Interviewer: The target is a Panacea domain-containing protein from Megamonas funiformis: MKYSALDIVHYIITYSCEMNMRITNLRLQKLLYFIQQEYLKDYGKPLFFDDICAWKYGPVVPNVYYIYSGYGGLPILNKYESNLPNEIKKIY

The starting binder is a nanobody, numbered sequentially along its chain: QVQLQESGGGLVQAGGSLRLSCAASGHTSSISDMGWFRQAPGKEREFVGAILLLIGFTSYADSVKDRFTISRDNAKNTVYLEMNNLKPEDTAVYYCAASNDLLELATGPEDYAYWGQGTQVTVSS

Predicted structure:
């Protein structure tokens, strides 16, 4: 079963906060692109079902972008309960 | 400011293995990438490999691909370079480097803002 990009984002943002590592919306979008490309290379199928679009400043998952657009260029600070299996978390 | 301290260098026979560590301290929250470079006597500093700290993606120079592995421990702000099947041409001073605000694995030394002092690796035949 494929995950939504937002499922992956919730894990990434929570991990970044726990490790005291800054992440902005733009960096989050680039990370989503890298994660999807590496997962496709390694497993032959996409990790998440959302489309990645080519915008002027790089690859973007639009619905994720708009959810966090209120931060502008500032670090995203949120914690979420993870719904990802441990085997997916271990990959990243 | 960020400080980087390499450790684990030494003398090893060809075919052997060695693990280098690089501990980061200071204002580490903005570091996005860490990488390894090396410099042999009379040569320019060359890219070995790098890692995106948050998600663990790696890239390597062709000369070390399949022999060297970079990993990280974000809780300790430390990256590692595992070197296997070492060859005399791997002899060099190995430098740890760090970049902030980049999410691309950079291969040029000009893309890294912080540098360690280096650790000597010598591979004897």
């Amino acid at each position: 079963m494929k995950y939504s990009a937002l499922d992956i984002v919730h894990y990434i943002i929570t991990y970044s906060c726990e490790m005291n590592m800054r992440i902005t919306n733009l960096r989050l979008q680039k990370l989503l692109y890298f994660i999807q490309q590496e997962y496709l290379k390694d497993y032959g199928k996409p990790l998440f079902f959302d489309d990645i679009c080519a915008w002027k400043y790089g690859p973007v998952v639009p619905n994720v972008y708009y959810i966090y657009s209120g931060y502008g260029g500032l670090p995203i600070l949120n914690k979420y309960e993870s719904n990802l299996p441990n085997e997916i978390k271990k990959i990243y | 400011q960020v400080q980087l301290q390499e450790s684990g260098g030494g003398l090893v026979q060809a075919g052997g293995s060695l693990r280098l560590s690089c501990a980061a301290s200071g204002h580490t929250s903005s570091i996005s990438d860490m990488g390894w470079f090396r410099q042999a006597p009379g040569k320019e500093r060359e890219f070995v490999g790098a890692i995106l700290l948050l998600i663990g993606f790696t890239s390597y120079a062709d000369s070390v691909k399949d022999r060297f592995t970079i990993s990280r421990d974000n809780a300790k702000n430390t990256v590692y370079l595992e070197m296997n099947n070492l060859k005399p041409e791997d002899t060099a001073v190995y430098y740890c480097a760090a970049s902030n605000d980049l999410l691309e694995l950079a291969t040029g030394p000009e893309d890294y803002a912080y540098w360690g002092q280096g650790t000597q690796v010598t591979v004897s035949s």

Where do they meet?

Designer: On target helices bearing Tyr15, Arg27, Leu31 and Phe34, and the loop around Met21. All structures and outcomes here come from computation, not experiment.

Interviewer: Does the first step, L54F, tighten or loosen the modelled complex?

Designer: It tightens it, giving us the current lead. In CDR2, the new ring gives up target Tyr15, keeps Ser16, Met21 and Leu31, and reaches Arg22, Ile23 and Arg27, probably filling this pocket better. Binder Arg72 now meets Tyr15.

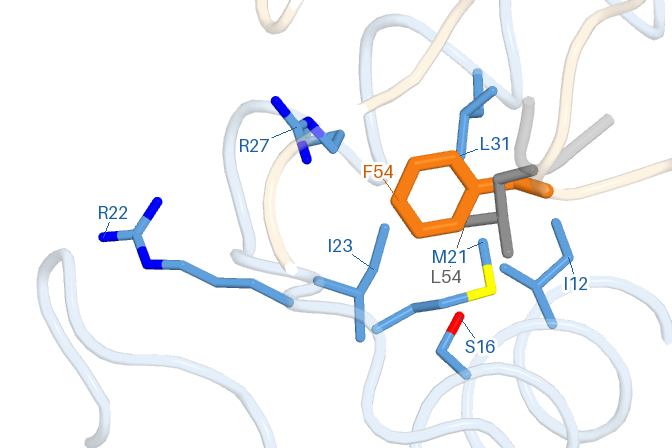
L54F, old side chain gray and new orange, with target residues including Met21, Ile23 and Leu31 in blue. Each close-up shows one of several predicted models, with close polar atoms joined by dashes; only those that persist from model to model count as bonds in the text.

Interviewer: How does L52V/F54V/I55T affect recognition?

Designer: Predicted recognition suffers badly, with no reliable placement. These CDR2 side chains all shrink, presumably uncovering the greasy target surface at Leu31, Phe34 and Ile35.

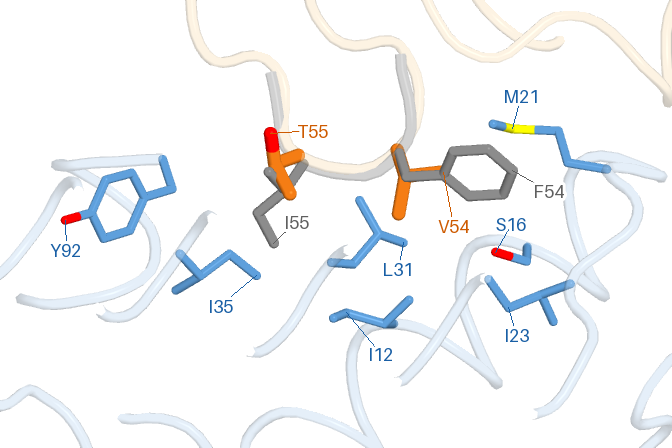
F54V and I55T near target Leu31 and Ile35.

Interviewer: What happens to binding with F54Y/N100G?

Designer: Predicted binding deteriorates sharply. Tyr54 loses target Ser16 but hydrogen-bonds to Arg27 and the Arg22 backbone, while CDR3's Gly100 retains the backbone bond to Arg27. Burying a hydroxyl or loosening the loop may cost more than the new bonds repay.

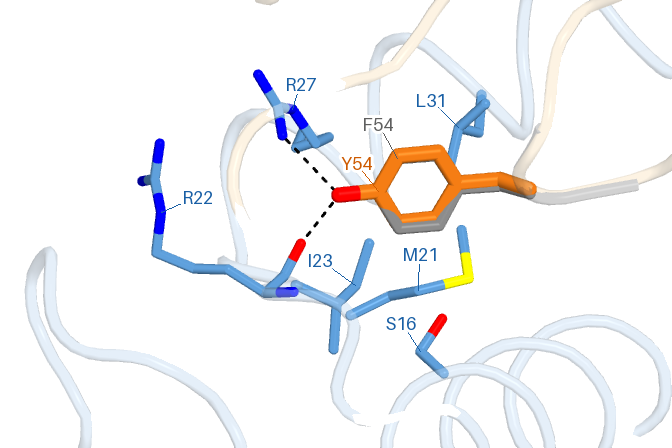
F54Y beside target Arg22 and Arg27.

Interviewer: Which way does S30N/F54I shift affinity?

Designer: Steeply downward in the prediction, leaving no convincing complex. Isoleucine may underfill the pocket, and replacing CDR1's Ser30 may disturb its backbone hydrogen bond to target Arg27.

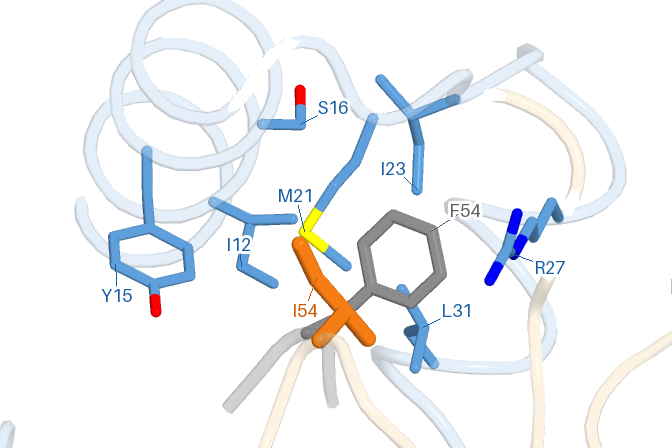
F54I among target Met21, Ile23 and Leu31.

Interviewer: Would S29W/L102E improve on the current lead?

Designer: No, it's a large predicted setback. Trp29 rests against target Arg22 but loses the backbone hydrogen bond. In CDR3, Glu102 forms a salt bridge with target Lys30 and leaves Leu31, possibly a poor trade for hydrophobic contact.

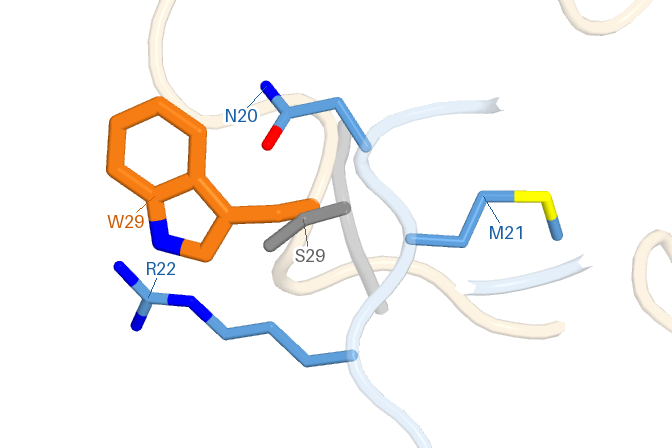
S29W beside target Asn20, Met21 and Arg22.

Interviewer: Does S29T alone tighten or loosen things?

Designer: It greatly loosens the modelled complex, leaving the placement uncertain. Ser29 pairs backbone to backbone with target Arg22, a geometry that threonine's branching might strain.

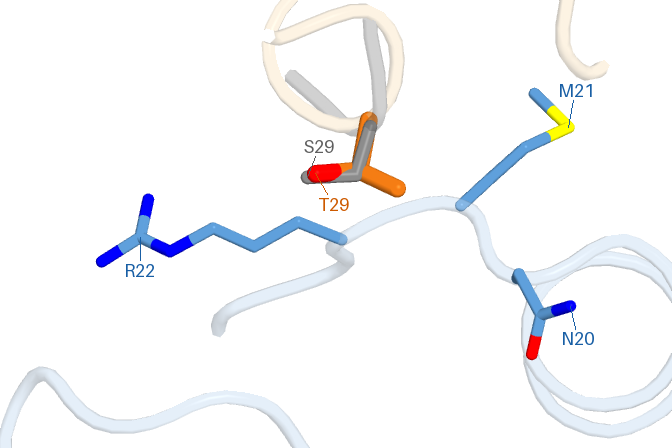
S29T near target Met21 and Arg22.

Interviewer: What does F57A do for recognition?

Designer: Predicted recognition suffers heavily, and no dependable arrangement emerges. This CDR2 ring covers target Phe34, Ile35, Glu38 and Tyr92, probably too broad a patch for alanine.

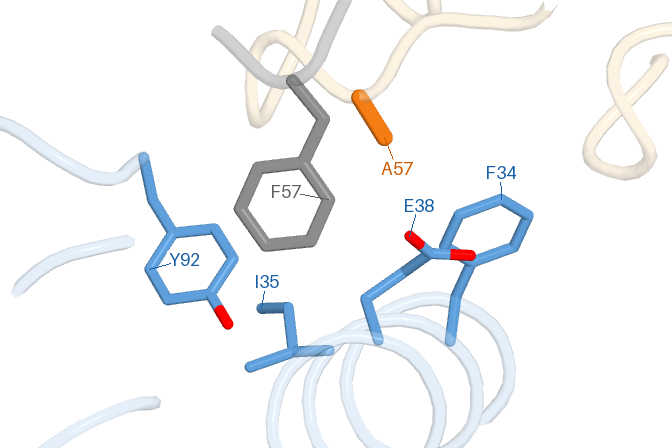
F57A facing target Phe34, Ile35, Glu38 and Tyr92.

Interviewer: And binding with F57A/E104F/L105G?

Designer: Predicted binding improves, and this becomes the current lead. Ala57 keeps target Phe34 and Tyr92. In CDR3, Phe104 covers target Lys30 as well as the Phe34 that glutamate touched, while Gly105 lets go of Phe34. Since F57A alone fares badly, the CDR3 changes apparently compensate, perhaps through the new ring.

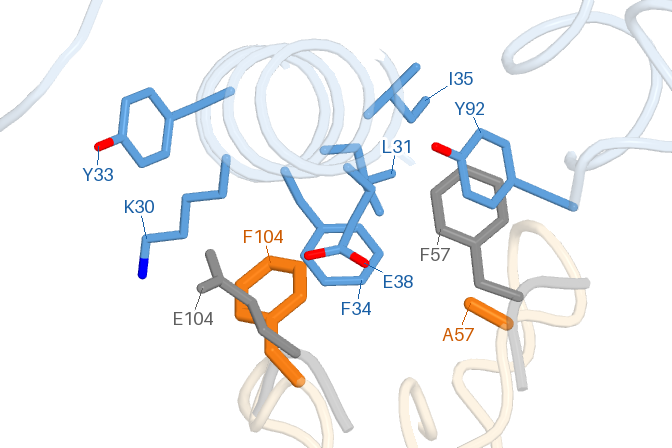
F57A and E104F around target Lys30, Phe34 and Tyr92.

Interviewer: Where does S32R/F54K send affinity?

Designer: Far downward, by prediction, with no trustworthy placement. Lysine would bury a charge in the largely nonpolar pocket, and Arg32 in CDR1 might repel target Arg27.

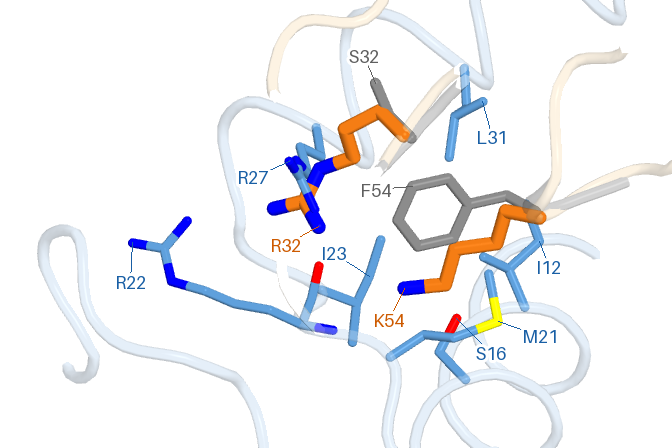
F54K and S32R near target Ile23 and Arg27.

Interviewer: Would switching to G56V help?

Designer: No, it's a major setback in the model. CDR2's Gly56 only grazes target Tyr92, yet with valine the binder shifts, and framework residues Arg72 and Asn74 lose target Tyr15. The loop may need glycine's backbone freedom.

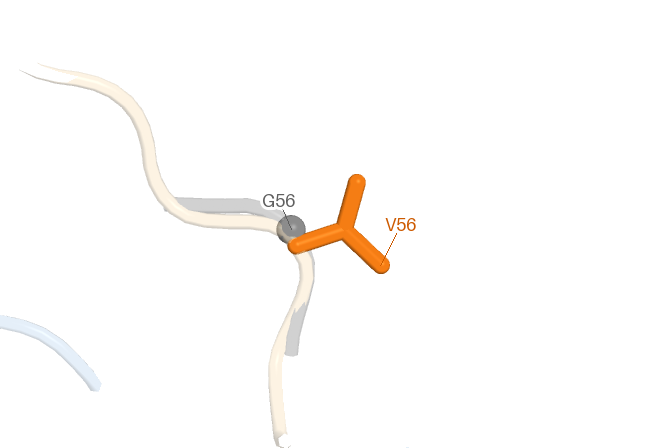
G56V, with the old binder laid onto the new pose.

Interviewer: Is the modelled complex tighter or looser with S32G/G108S?

Designer: Tighter, so both changes join the current lead. Binder position 32 still only brushes target Arg27, and 108 in CDR3 makes no lasting contact, so the contacts don't explain the gain.

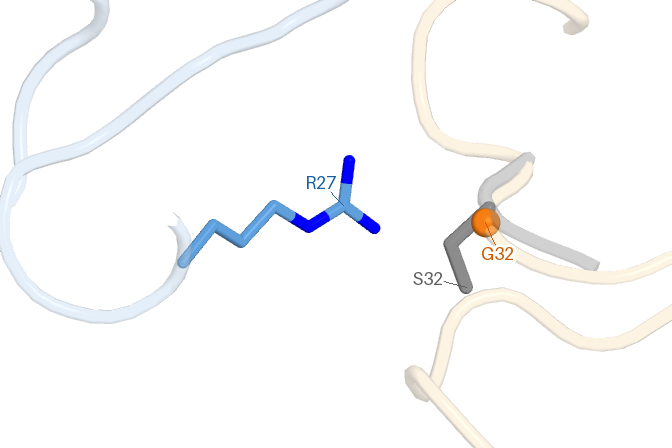
S32G beside target Arg27.

Interviewer: How does recognition respond to G32N/L102A?

Designer: It's predicted to suffer severely, with no clear docking. Leu102 lies against target Arg27, Lys30 and Leu31, and alanine probably falls short of them, though Asn32 may contribute too.

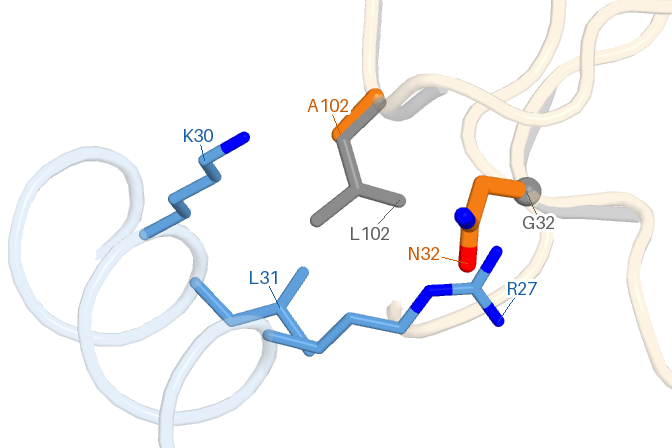
L102A and G32N near target Arg27, Lys30 and Leu31.

Interviewer: What becomes of binding with F54V/F104W?

Designer: Expected binding deteriorates greatly, and the arrangement is uncertain. Valine likely leaves the pocket partly empty, while tryptophan may crowd target Lys30 and Phe34.

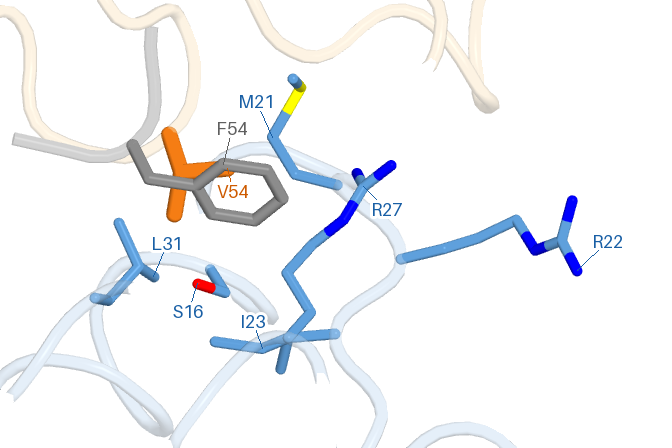
F54V among target Met21, Ile23 and Leu31.

Interviewer: Which direction does affinity take with S29W/L52F/I55L?

Designer: Predicted affinity drops steeply. Phe52 keeps leucine's partners, but Trp29 loses the backbone bond to target Arg22, Leu55 loses target Ile12, and binder Asn74 loses its bond to Tyr15. Any of these could matter.

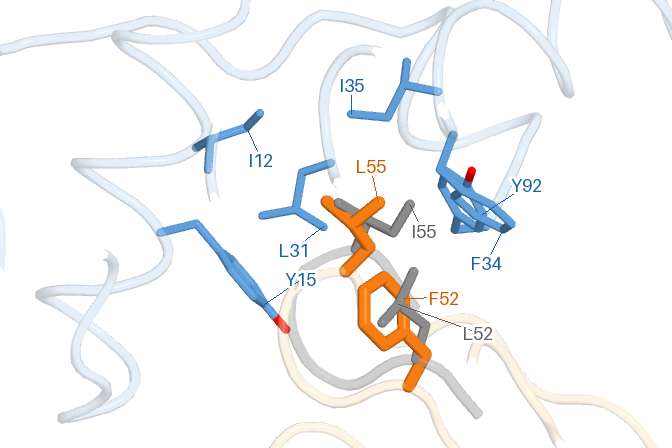
I55L and L52F near target Ile12, Leu31 and Phe34.

Interviewer: Would L102N make a better binder?

Designer: No, it's a large computed setback, without a credible complex. This lone change suggests that target Leu31 and the hydrocarbon stems of Arg27 and Lys30 prefer a nonpolar partner.

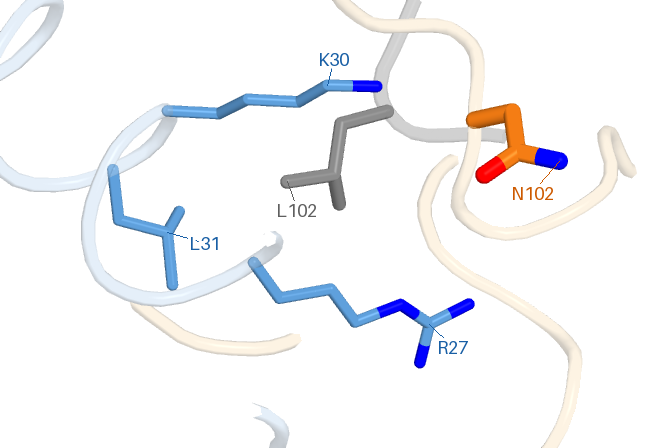
L102N facing target Arg27, Lys30 and Leu31.

Interviewer: Does G56D/L102F tighten or loosen the complex?

Designer: The model loosens it drastically and cannot place the binder reliably. Aspartate may restrict CDR2 where glycine allows a bend, or the ring may be too bulky for Leu102's site.

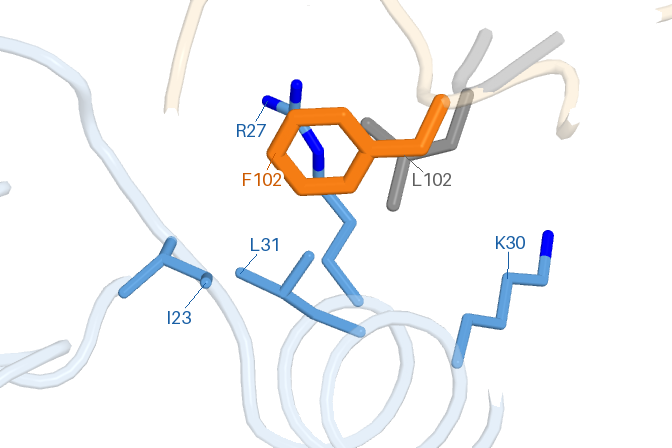
L102F near target Ile23, Arg27, Lys30 and Leu31.

Interviewer: How is recognition with L53M/F54E?

Designer: Much poorer in the prediction, with no settled arrangement. Leu53 only skims target Tyr15 and Met21, so I suspect the charge replacing Phe54, although the changes aren't separated.

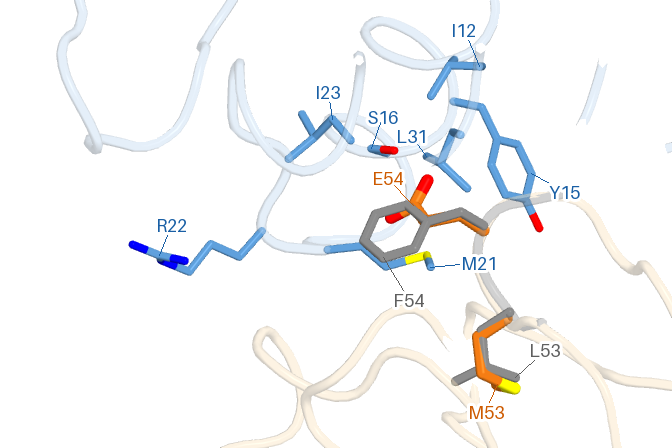
F54E and L53M near target Tyr15, Met21 and Ile23.

Interviewer: What happens to binding with S30I/N100T/L102N?

Designer: Predicted binding falls sharply, with no dependable placement. L102N is already damaging alone, and the other changes might also disturb backbone bonds to target Arg27.

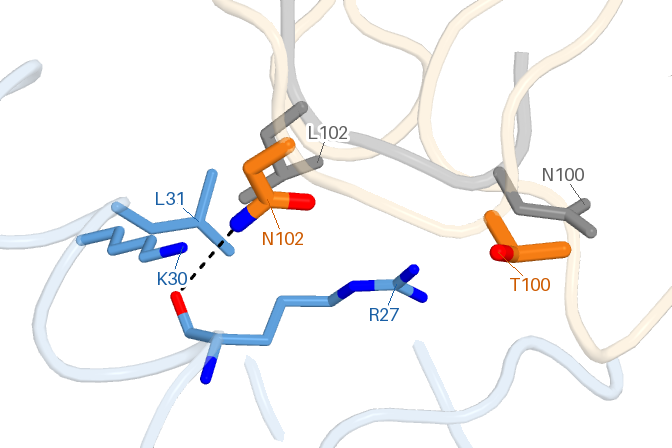
L102N and N100T beside target Arg27, Lys30 and Leu31.

Interviewer: Which way does S29W/S30W/I55M move affinity?

Designer: Far downward, as modelled. Both tryptophans keep their backbone bonds, and Trp30 adds target Arg22, Thr24 and Pro75. But Met55 loses target Ile12, Leu31 and Phe34, and binder Leu52 also leaves Leu31. Extra contact at the rim apparently cannot replace central packing.

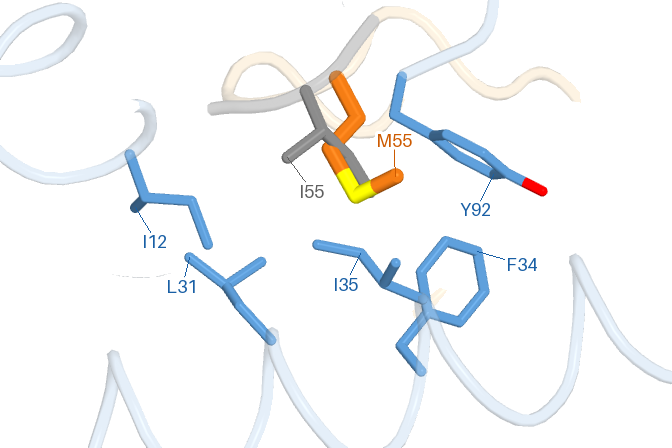
I55M among target Ile12, Leu31, Phe34, Ile35 and Tyr92.

Interviewer: Which design comes out best?

Designer: The one carrying S32G/L54F/F57A/E104F/L105G/G108S, predicted to bind far better than the start, with a confidently modelled interface: QVQLQESGGGLVQAGGSLRLSCAASGHTSSIGDMGWFRQAPGKEREFVGAILLFIGATSYADSVKDRFTISRDNAKNTVYLEMNNLKPEDTAVYYCAASNDLLFGATSPEDYAYWGQGTQVTVSS

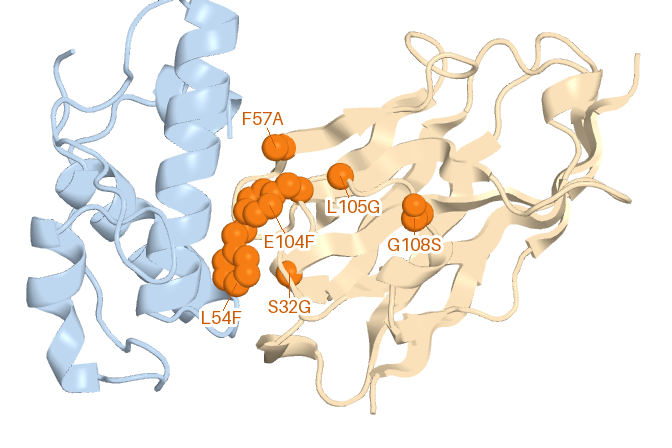
The whole final complex, target pale blue and binder pale orange, with side chains that differ from the start as orange spheres.

Interviewer: So what does this target want from a binder?

Designer: The predictions favor a closely fitted hydrophobic centre. That means binder Phe54 in the pocket lined by target Met21, Ile23 and Leu31, with binder Leu52 and Ile55 over target Leu31 and Phe34. From CDR3, Leu102 and Phe104 cover the helix around target Lys30. Around this centre, binder Ser29, Ser30 and Asn100 make backbone hydrogen bonds with target Arg22 or Arg27, and framework Arg72 and Asn74 hold target Tyr15.

In the binder, the predictions favor keeping Ser29 and Gly56. They argue against smaller or charged residues at 54, polar ones at 102, and removing the ring at 57 without compensation elsewhere.